# Varying a minibinder against a putative bacterial esterase

The target was a putative esterase from bacteria.

Target sequence: MGHIGIEFIEKGSDFLRATLPVDQRTVQPMGILHGGASVVLAETLGSVASHLAIDDTHYAVGLEINANHIKSAREGLVTGMVTTVHLGKRTHVWDISIRNGKNQLICVSRLTMAILVVS

Starting binder: SPNMTLKDFMELLIRVVAEAQDAGAAEYRRETGDYSDHSEVLDEVGAVVVPFFNAAFRGAVLEYKKALRNQ

Folding the sequences together gives this model.
């Protein structure tokens, strides 16, 4: 079982949402959702969002991500939502919020993607 | 090309992420020599971090955009 269970569930005109399970695949030894799993969810959302925003002459790669872990999660699903901060010619900046089933904030993240020409 | 619904696109993205996670885990094991078995717990961020497979995500998105333009 190499998958951590990310599932894309909703796309609007200016957002994308995906879920990440809180279970044996994603928790640290104390049984709390690993901060790294939240970062993976955020990077995944931002990568897809950037590719949605560019044409086929370009591709996007991650440059930098930061995250602030606000509340612990021990079970269920968390939902990430990506929205636009900046869409430049050479960089995109994405805002990602991750929330539990009670809509409480688990993590906030800012992701910078580099936009490169396909060679 | 056939029409691709939003639901079809979301399902394709799930498969792309799963395949990218498998490829990233395999690369991590090959590069580090850490062949820890199919443990459901990977303790390090590096082991669970999905490498960006730009071609696969890009391909899925381009197919979806083409379907939208044909509607």
């Amino acid at each position: 079982m190499g998958h951590i269970g990310i599932e894309f569930i909703e796309k609007g005109s200016d957002f994308l949402r995906a879920t990440l399970p809180v279970d044996q695949r994603t928790v640290q030894p104390m049984g709390i959702l690993h901060g790294g799993a939240s970062v993976v969810l955020a990077e995944t959302l931002g990568s897809v969002a950037s590719h949605l925003a560019i044409d086929d002459t370009h591709y996007a790669v991650g440059l930098e991500i930061n995250a602030n872990h606000i509340k612990s999660a021990r079970e269920g699903l968390v939902t990430g939502m990506v929205t636009t901060v900046h869409l430049g010619k050479r960089t995109h900046v994405w805002d990602i919020s991750i929330r539990n089933g009670k809509n409480q904030l688990i993590c906030v993240s800012r992701l910078t993607m580099a936009i490169l020409v396909v060679s | 090309s056939p029409n691709m619904t939003l639901k079809d696109f979301m399902e394709l993205l799930i498969r792309v992420v799963a395949e990218a996670q498998d490829a990233g885990a395999a690369e991590y094991r090959r590069e580090t020599g850490d062949y820890s078995d199919h443990s459901e717990v990977l303790d390090e961020v590096g082991a669970v971090v999905v490498p960006f497979f730009n071609a696969a995500f890009r391909g899925a998105v381009l197919e979806y955009k083409k379907a939208l333009r044909n509607q």

None of these binders was made or assayed, so all structures and binding effects are predictions.

## Round 1

Mutating the binder's tyrosine 64 to glutamine and lysine 65 to asparagine lowered predicted affinity. Lys65 had hydrogen-bonded to the backbone of target His51, Leu52 and Ile54, whereas Tyr64 only grazed the target. Asparagine may have been too short to reach that backbone, but the variant could not be placed reliably. The starting design remained the template, the best sequence so far.

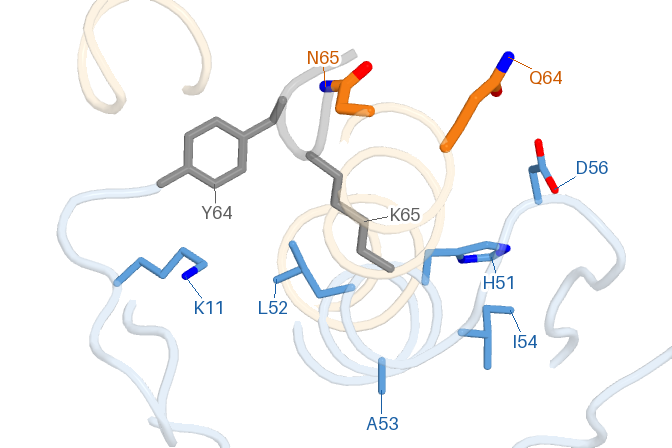
Lysine 65 to asparagine and tyrosine 64 to glutamine, overlaid on the template's pose, with old side chains gray, new ones orange and target residues, including Lys11, His51, Leu52 and Ile54, blue. These views use one predicted model apiece and draw its polar contacts as dashes; the text follows the consensus of the predictions, so the two can differ.

## Round 2

Leucine 6 to tyrosine, phenylalanine 52 to isoleucine and arginine 58 to glutamine made predicted binding much weaker. Binder Leu6 had rested on target Lys11, and binder Phe52 had no consistent partner. Arg58 had lain against target His51 and Tyr59 while hydrogen-bonding to nearby backbone. Its loss was a plausible cause, though no dependable pose emerged to confirm this.

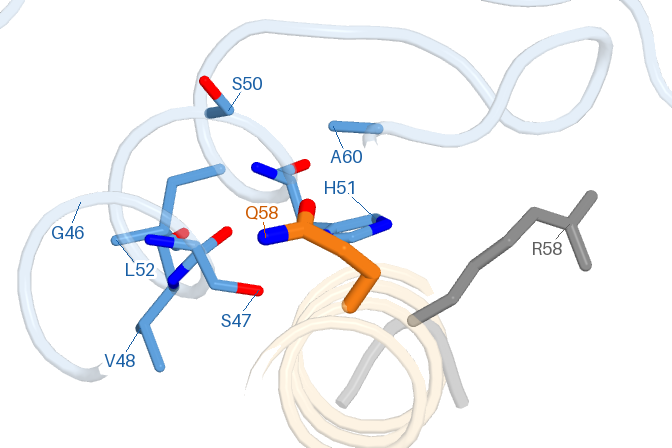
Arginine 58 to glutamine, overlaid on the template's pose near target Ser47, His51 and Ala60.

## Round 3

The single mutation phenylalanine 57 to isoleucine was predicted to be strongly beneficial. The new side chain kept target Ser47 and Val48 as neighbors and exchanged Thr44 for His51. Binder Val17 now reached target Thr44, and binder Asp22 gained hydrogen bonds to the backbone of target Gly2 and His3. The smaller hydrophobic group probably let both binder helices settle more snugly. This variant became the template.

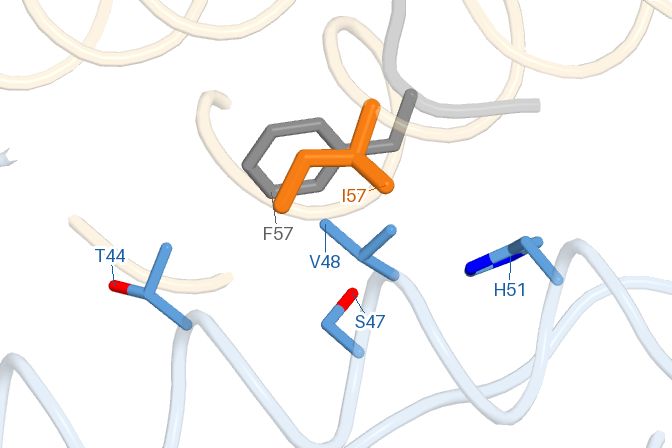
Phenylalanine 57 to isoleucine beside target Thr44, Ser47, Val48 and His51.

## Round 4

With alanine 25 to leucine, valine 49 to glutamine and valine 50 to methionine, predicted affinity was higher. Leu25 stayed against target Gly2, Gln49 brushed target Val40, and Met50 leaned on target Glu43, which valine had scarcely reached. Binder Leu42 switched from target Ile4 to His34. Longer side chains may have filled gaps, although their separate contributions were unknown. All three were carried forward.

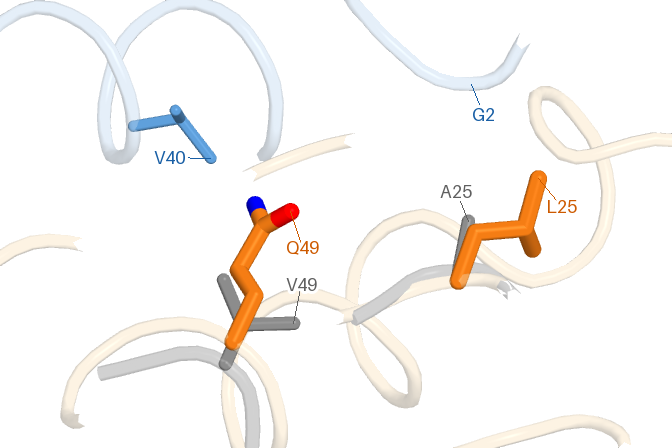
Alanine 25 to leucine and valine 49 to glutamine, with target Gly2 and Val40.

## Round 5

A variant carrying methionine 10 to aspartate and isoleucine 14 to tyrosine ranked far lower. Met10 had nestled among target Phe8, Glu10, Lys11 and Leu16. Asp10 hydrogen-bonded to the Phe8 backbone but sat near target Glu7, where like charges probably repelled. Tyr14 met target His3 instead of Glu7, and the binder shifted, giving up hydrophobic contacts with target Val48 and Leu52.

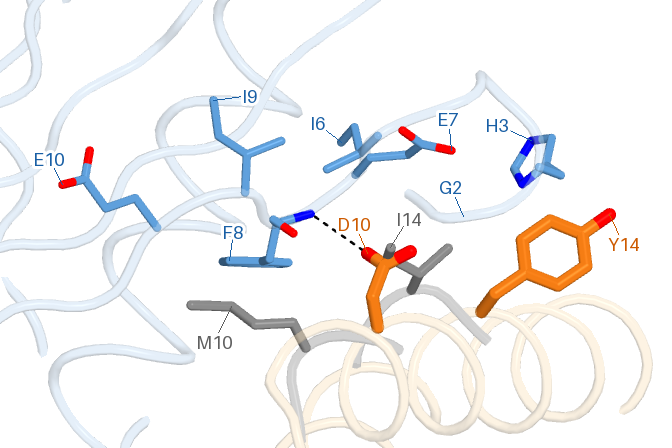
Methionine 10 to aspartate and isoleucine 14 to tyrosine near target His3, Glu7 and Phe8.

## Round 6

Methionine 10 to leucine and phenylalanine 53 to valine gave stronger predicted binding. Leu10 lay along target Phe8, Ile9 and Glu10, and binder Ile14 also reached Phe8. Val53 largely gave up phenylalanine's contacts with target Val40 and Thr44, while binder Gln49 gained a hydrogen bond to the target's Gly2 backbone. Less bulk may have improved the fit, but either mutation could have been responsible. Both entered the template.

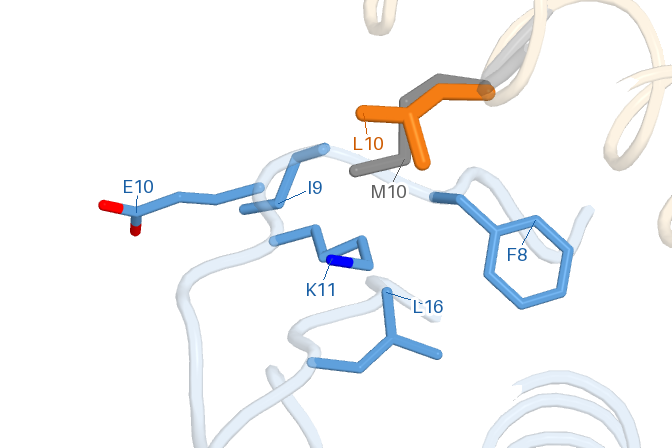
Methionine 10 to leucine among target Phe8, Ile9, Glu10, Lys11 and Leu16.

## Round 7

Glutamine 21 to serine, aspartate 22 to threonine and glutamine 49 to histidine were together predicted to be strongly deleterious. All three original residues had hydrogen-bonded to the target's N-terminal backbone, between Gly2 and Ile4, and no replacement did. A new bond from binder His38 to the backbone of target Arg25 apparently could not compensate.

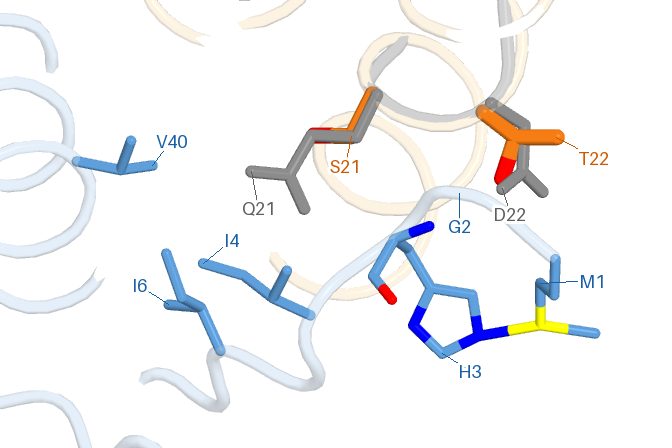
Aspartate 22 to threonine and glutamine 21 to serine beside target Gly2, His3 and Ile4.

## Round 8

After phenylalanine 9 to alanine, leucine 25 to asparagine and tyrosine 64 to arginine, predicted affinity was much lower. Phe9 had covered target Leu52, which Tyr64 skimmed, and Leu25 had contacted target Met1 and Gly2. Losing nonpolar surface at both sites may have been costly, though the variant's placement was too uncertain to tell.

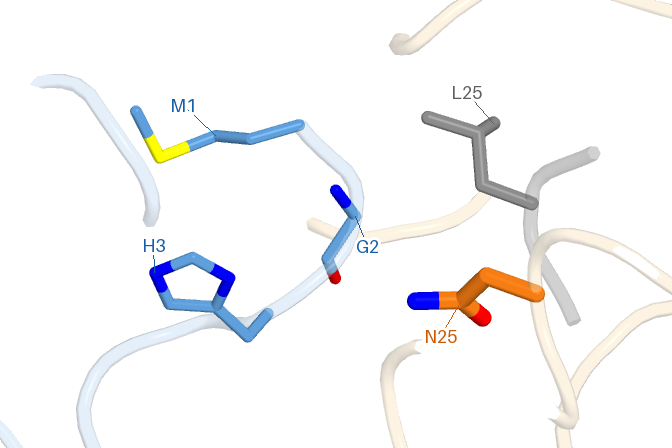
Leucine 25 to asparagine, overlaid on the template's pose near target Met1, Gly2 and His3.

## Round 9

Glycine 46 to serine was predicted to be neutral. Both residues made only glancing contact with target Val40, suggesting room for a small side chain but little to gain from it. The template kept glycine.

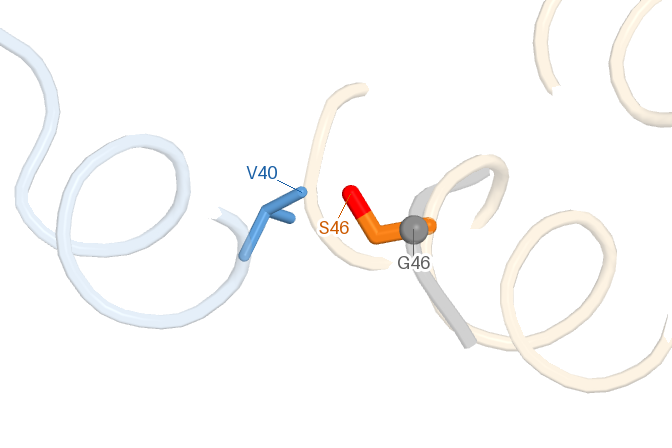
Glycine 46 to serine next to target Val40.

## Round 10

The combination of aspartate 22 to threonine, asparagine 54 to tryptophan and arginine 58 to leucine ranked lower. Thr22 bonded to target Gly2 through its backbone but lost target His3. Trp54 traded a hydrogen bond with target Ser47 for contact with target Val61 and Gly62. Leu58 stayed against target His51 and Tyr59 without arginine's bonds to the backbone. The added nonpolar surface seemed a poor exchange for those polar interactions.

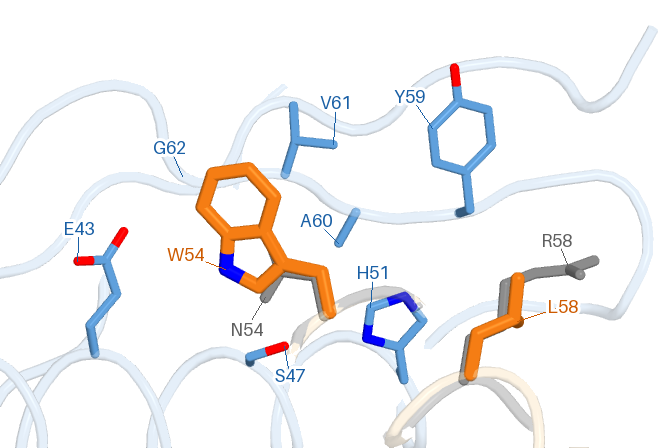
Asparagine 54 to tryptophan and arginine 58 to leucine, with target Ser47, His51, Tyr59, Val61 and Gly62.

## Round 11

Phenylalanine 9 to leucine, histidine 38 to serine and aspartate 43 to glycine left predicted binding about the same. Leu9 loosened contact with target Leu52, Ser38 lost target Gly2, and position 43 remained peripheral. Target Asp56 lost its backbone bond with binder Arg58 but gained a salt bridge with binder Arg69. Gains and losses may have balanced, and the template was unchanged.

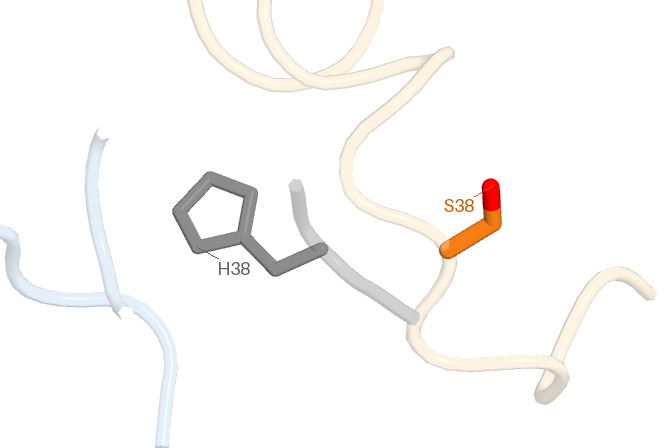
Histidine 38 to serine, with the old binder overlaid on the new pose and no target residue near enough to draw.

## Round 12

Predicted binding with leucine 10 to tryptophan and aspartate 22 to glutamine was weaker. Trp10 kept leucine's partners and added target Lys11, but binder Ile14 and Val17 both left target Phe8, perhaps displaced by the large ring. Gln22 still touched target Gly2 and His3 but lacked aspartate's hydrogen bonds.

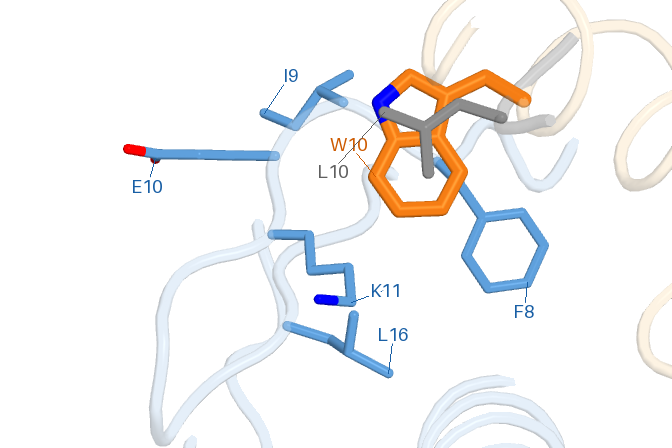
Leucine 10 to tryptophan among target Phe8, Ile9, Glu10 and Lys11.

## Round 13

Leucine 10 to methionine and isoleucine 57 to phenylalanine restored two starting residues, and predicted affinity fell sharply. Leu10 had lain along the target's Phe8 strand, and Ile57 against target Ser47, Val48 and His51. No trustworthy pose was obtained, but round 3 suggested that the returning phenylalanine explained much of the drop.

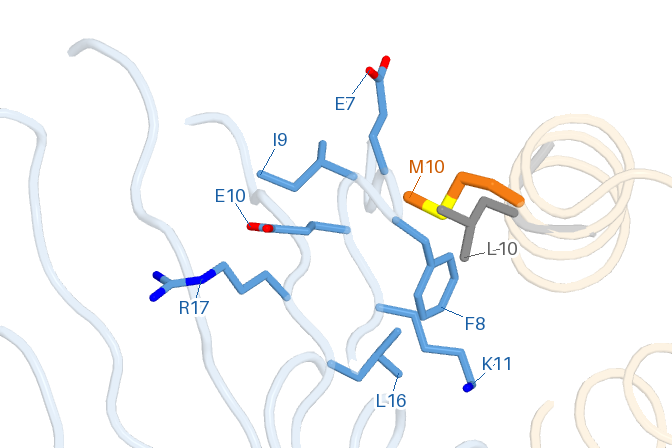
Leucine 10 to methionine, overlaid on the template's pose near target Phe8, Ile9, Glu10 and Leu16.

## Round 14

With glutamine 21 to valine and leucine 62 to methionine, the design ranked far lower. Met62 contacted target Asp56 as leucine had. Val21 still touched target His3, but its nonpolar side chain could not bond to the target's Ile4 backbone. Nearby, binder Asp22 and Leu25 lost contacts with target His3 and Gly2, respectively, making position 21 the likelier cause.

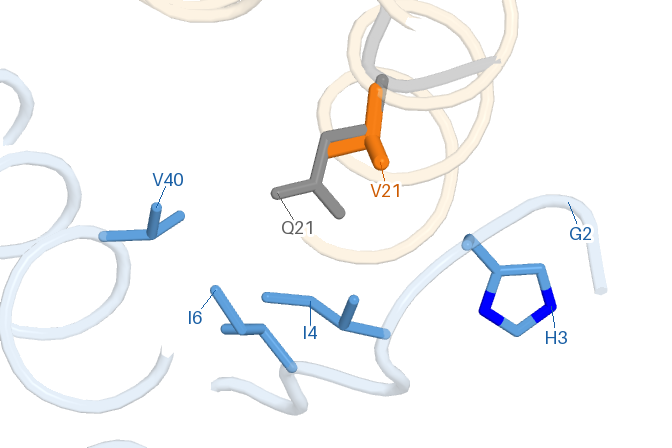
Glutamine 21 to valine beside target Gly2, His3 and Ile4.

## Round 15

Leucine 13 to proline, aspartate 22 to proline and methionine 50 to glutamine were predicted to be highly deleterious. Leu13 had bridged target Phe8 and Val48, Asp22 had held target Gly2 and His3, and Met50 had met target Glu43. The variant's binding geometry was unresolved, but proline lacks the backbone hydrogen that a helix needs, so the first helix was probably disrupted.

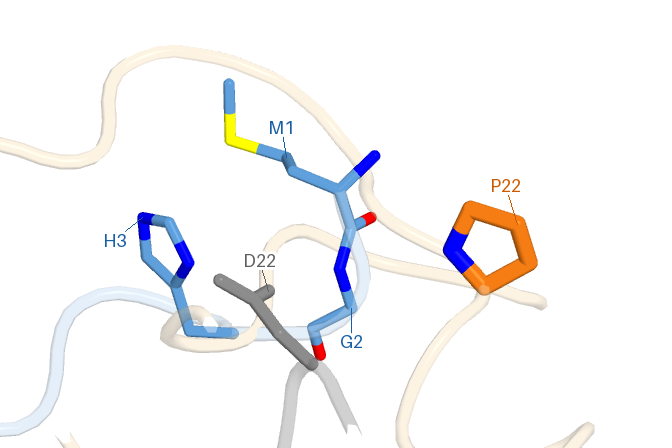
Aspartate 22 to proline, overlaid on the template's pose near target Met1, Gly2 and His3.

## Round 16

Isoleucine 14 to threonine, aspartate 22 to glutamate and isoleucine 57 to valine hardly changed predicted affinity. Thr14 replaced packing against target Phe8 with a hydrogen bond to its backbone. Glu22 stayed against target Gly2 and His3, bonding only to Gly2 through its backbone. Val57 kept target Ser47 and Val48 but lost His51. These modest exchanges may have offset one another, and none was adopted.

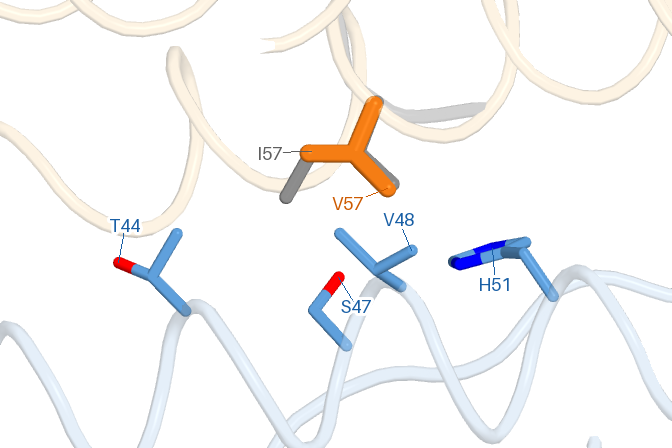
Isoleucine 57 to valine beside target Thr44, Ser47, Val48 and His51.

## The final design and what the target favors

The best design was the template from round 6, which ranked far higher than the start. It carried methionine 10 to leucine, alanine 25 to leucine, valine 49 to glutamine, valine 50 to methionine, phenylalanine 53 to valine and phenylalanine 57 to isoleucine.

Final binder: SPNMTLKDFLELLIRVVAEAQDAGLAEYRRETGDYSDHSEVLDEVGAVQMPFVNAAIRGAVLEYKKALRNQ

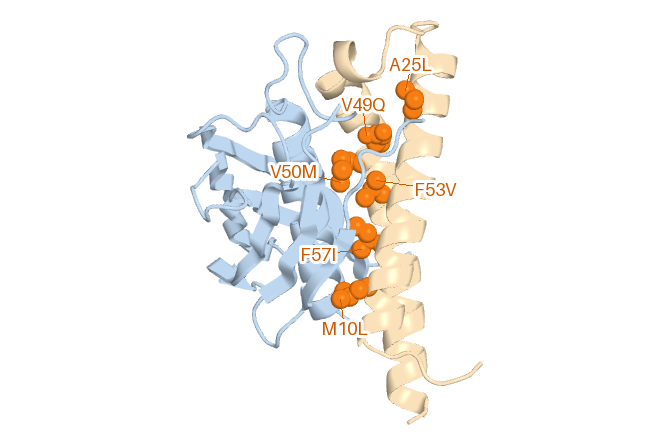
The final complex, with the target pale blue, the binder pale orange and side chains that differ from the start as orange spheres.

The predictions favored medium-sized aliphatic side chains against the target's Phe8 strand and its helix from Thr44 to Leu52. Binder Leu10, Leu13, Ile14, Val17, Ile57 and Val61 supplied that surface. The clearest preference was for isoleucine over phenylalanine at position 57, the only gain traced to a single mutation. Valine there was tolerated alongside other changes.

Around this core, the predictions favored polar groups able to reach the target's backbone. Binder Gln21, Asp22 and Gln49 held the target's N-terminus, with Leu25 packed alongside, while the long side chains of binder Arg58 and Lys65 held the stretch from target His51 to His58. At position 22, only variants with an acidic residue maintained their rank.

Because most mutations came in groups, the cautions were less certain. The predictions argued against aspartate or tryptophan at binder position 10, proline within the first helix, and shorter replacements for Gln21, Arg58 or Lys65.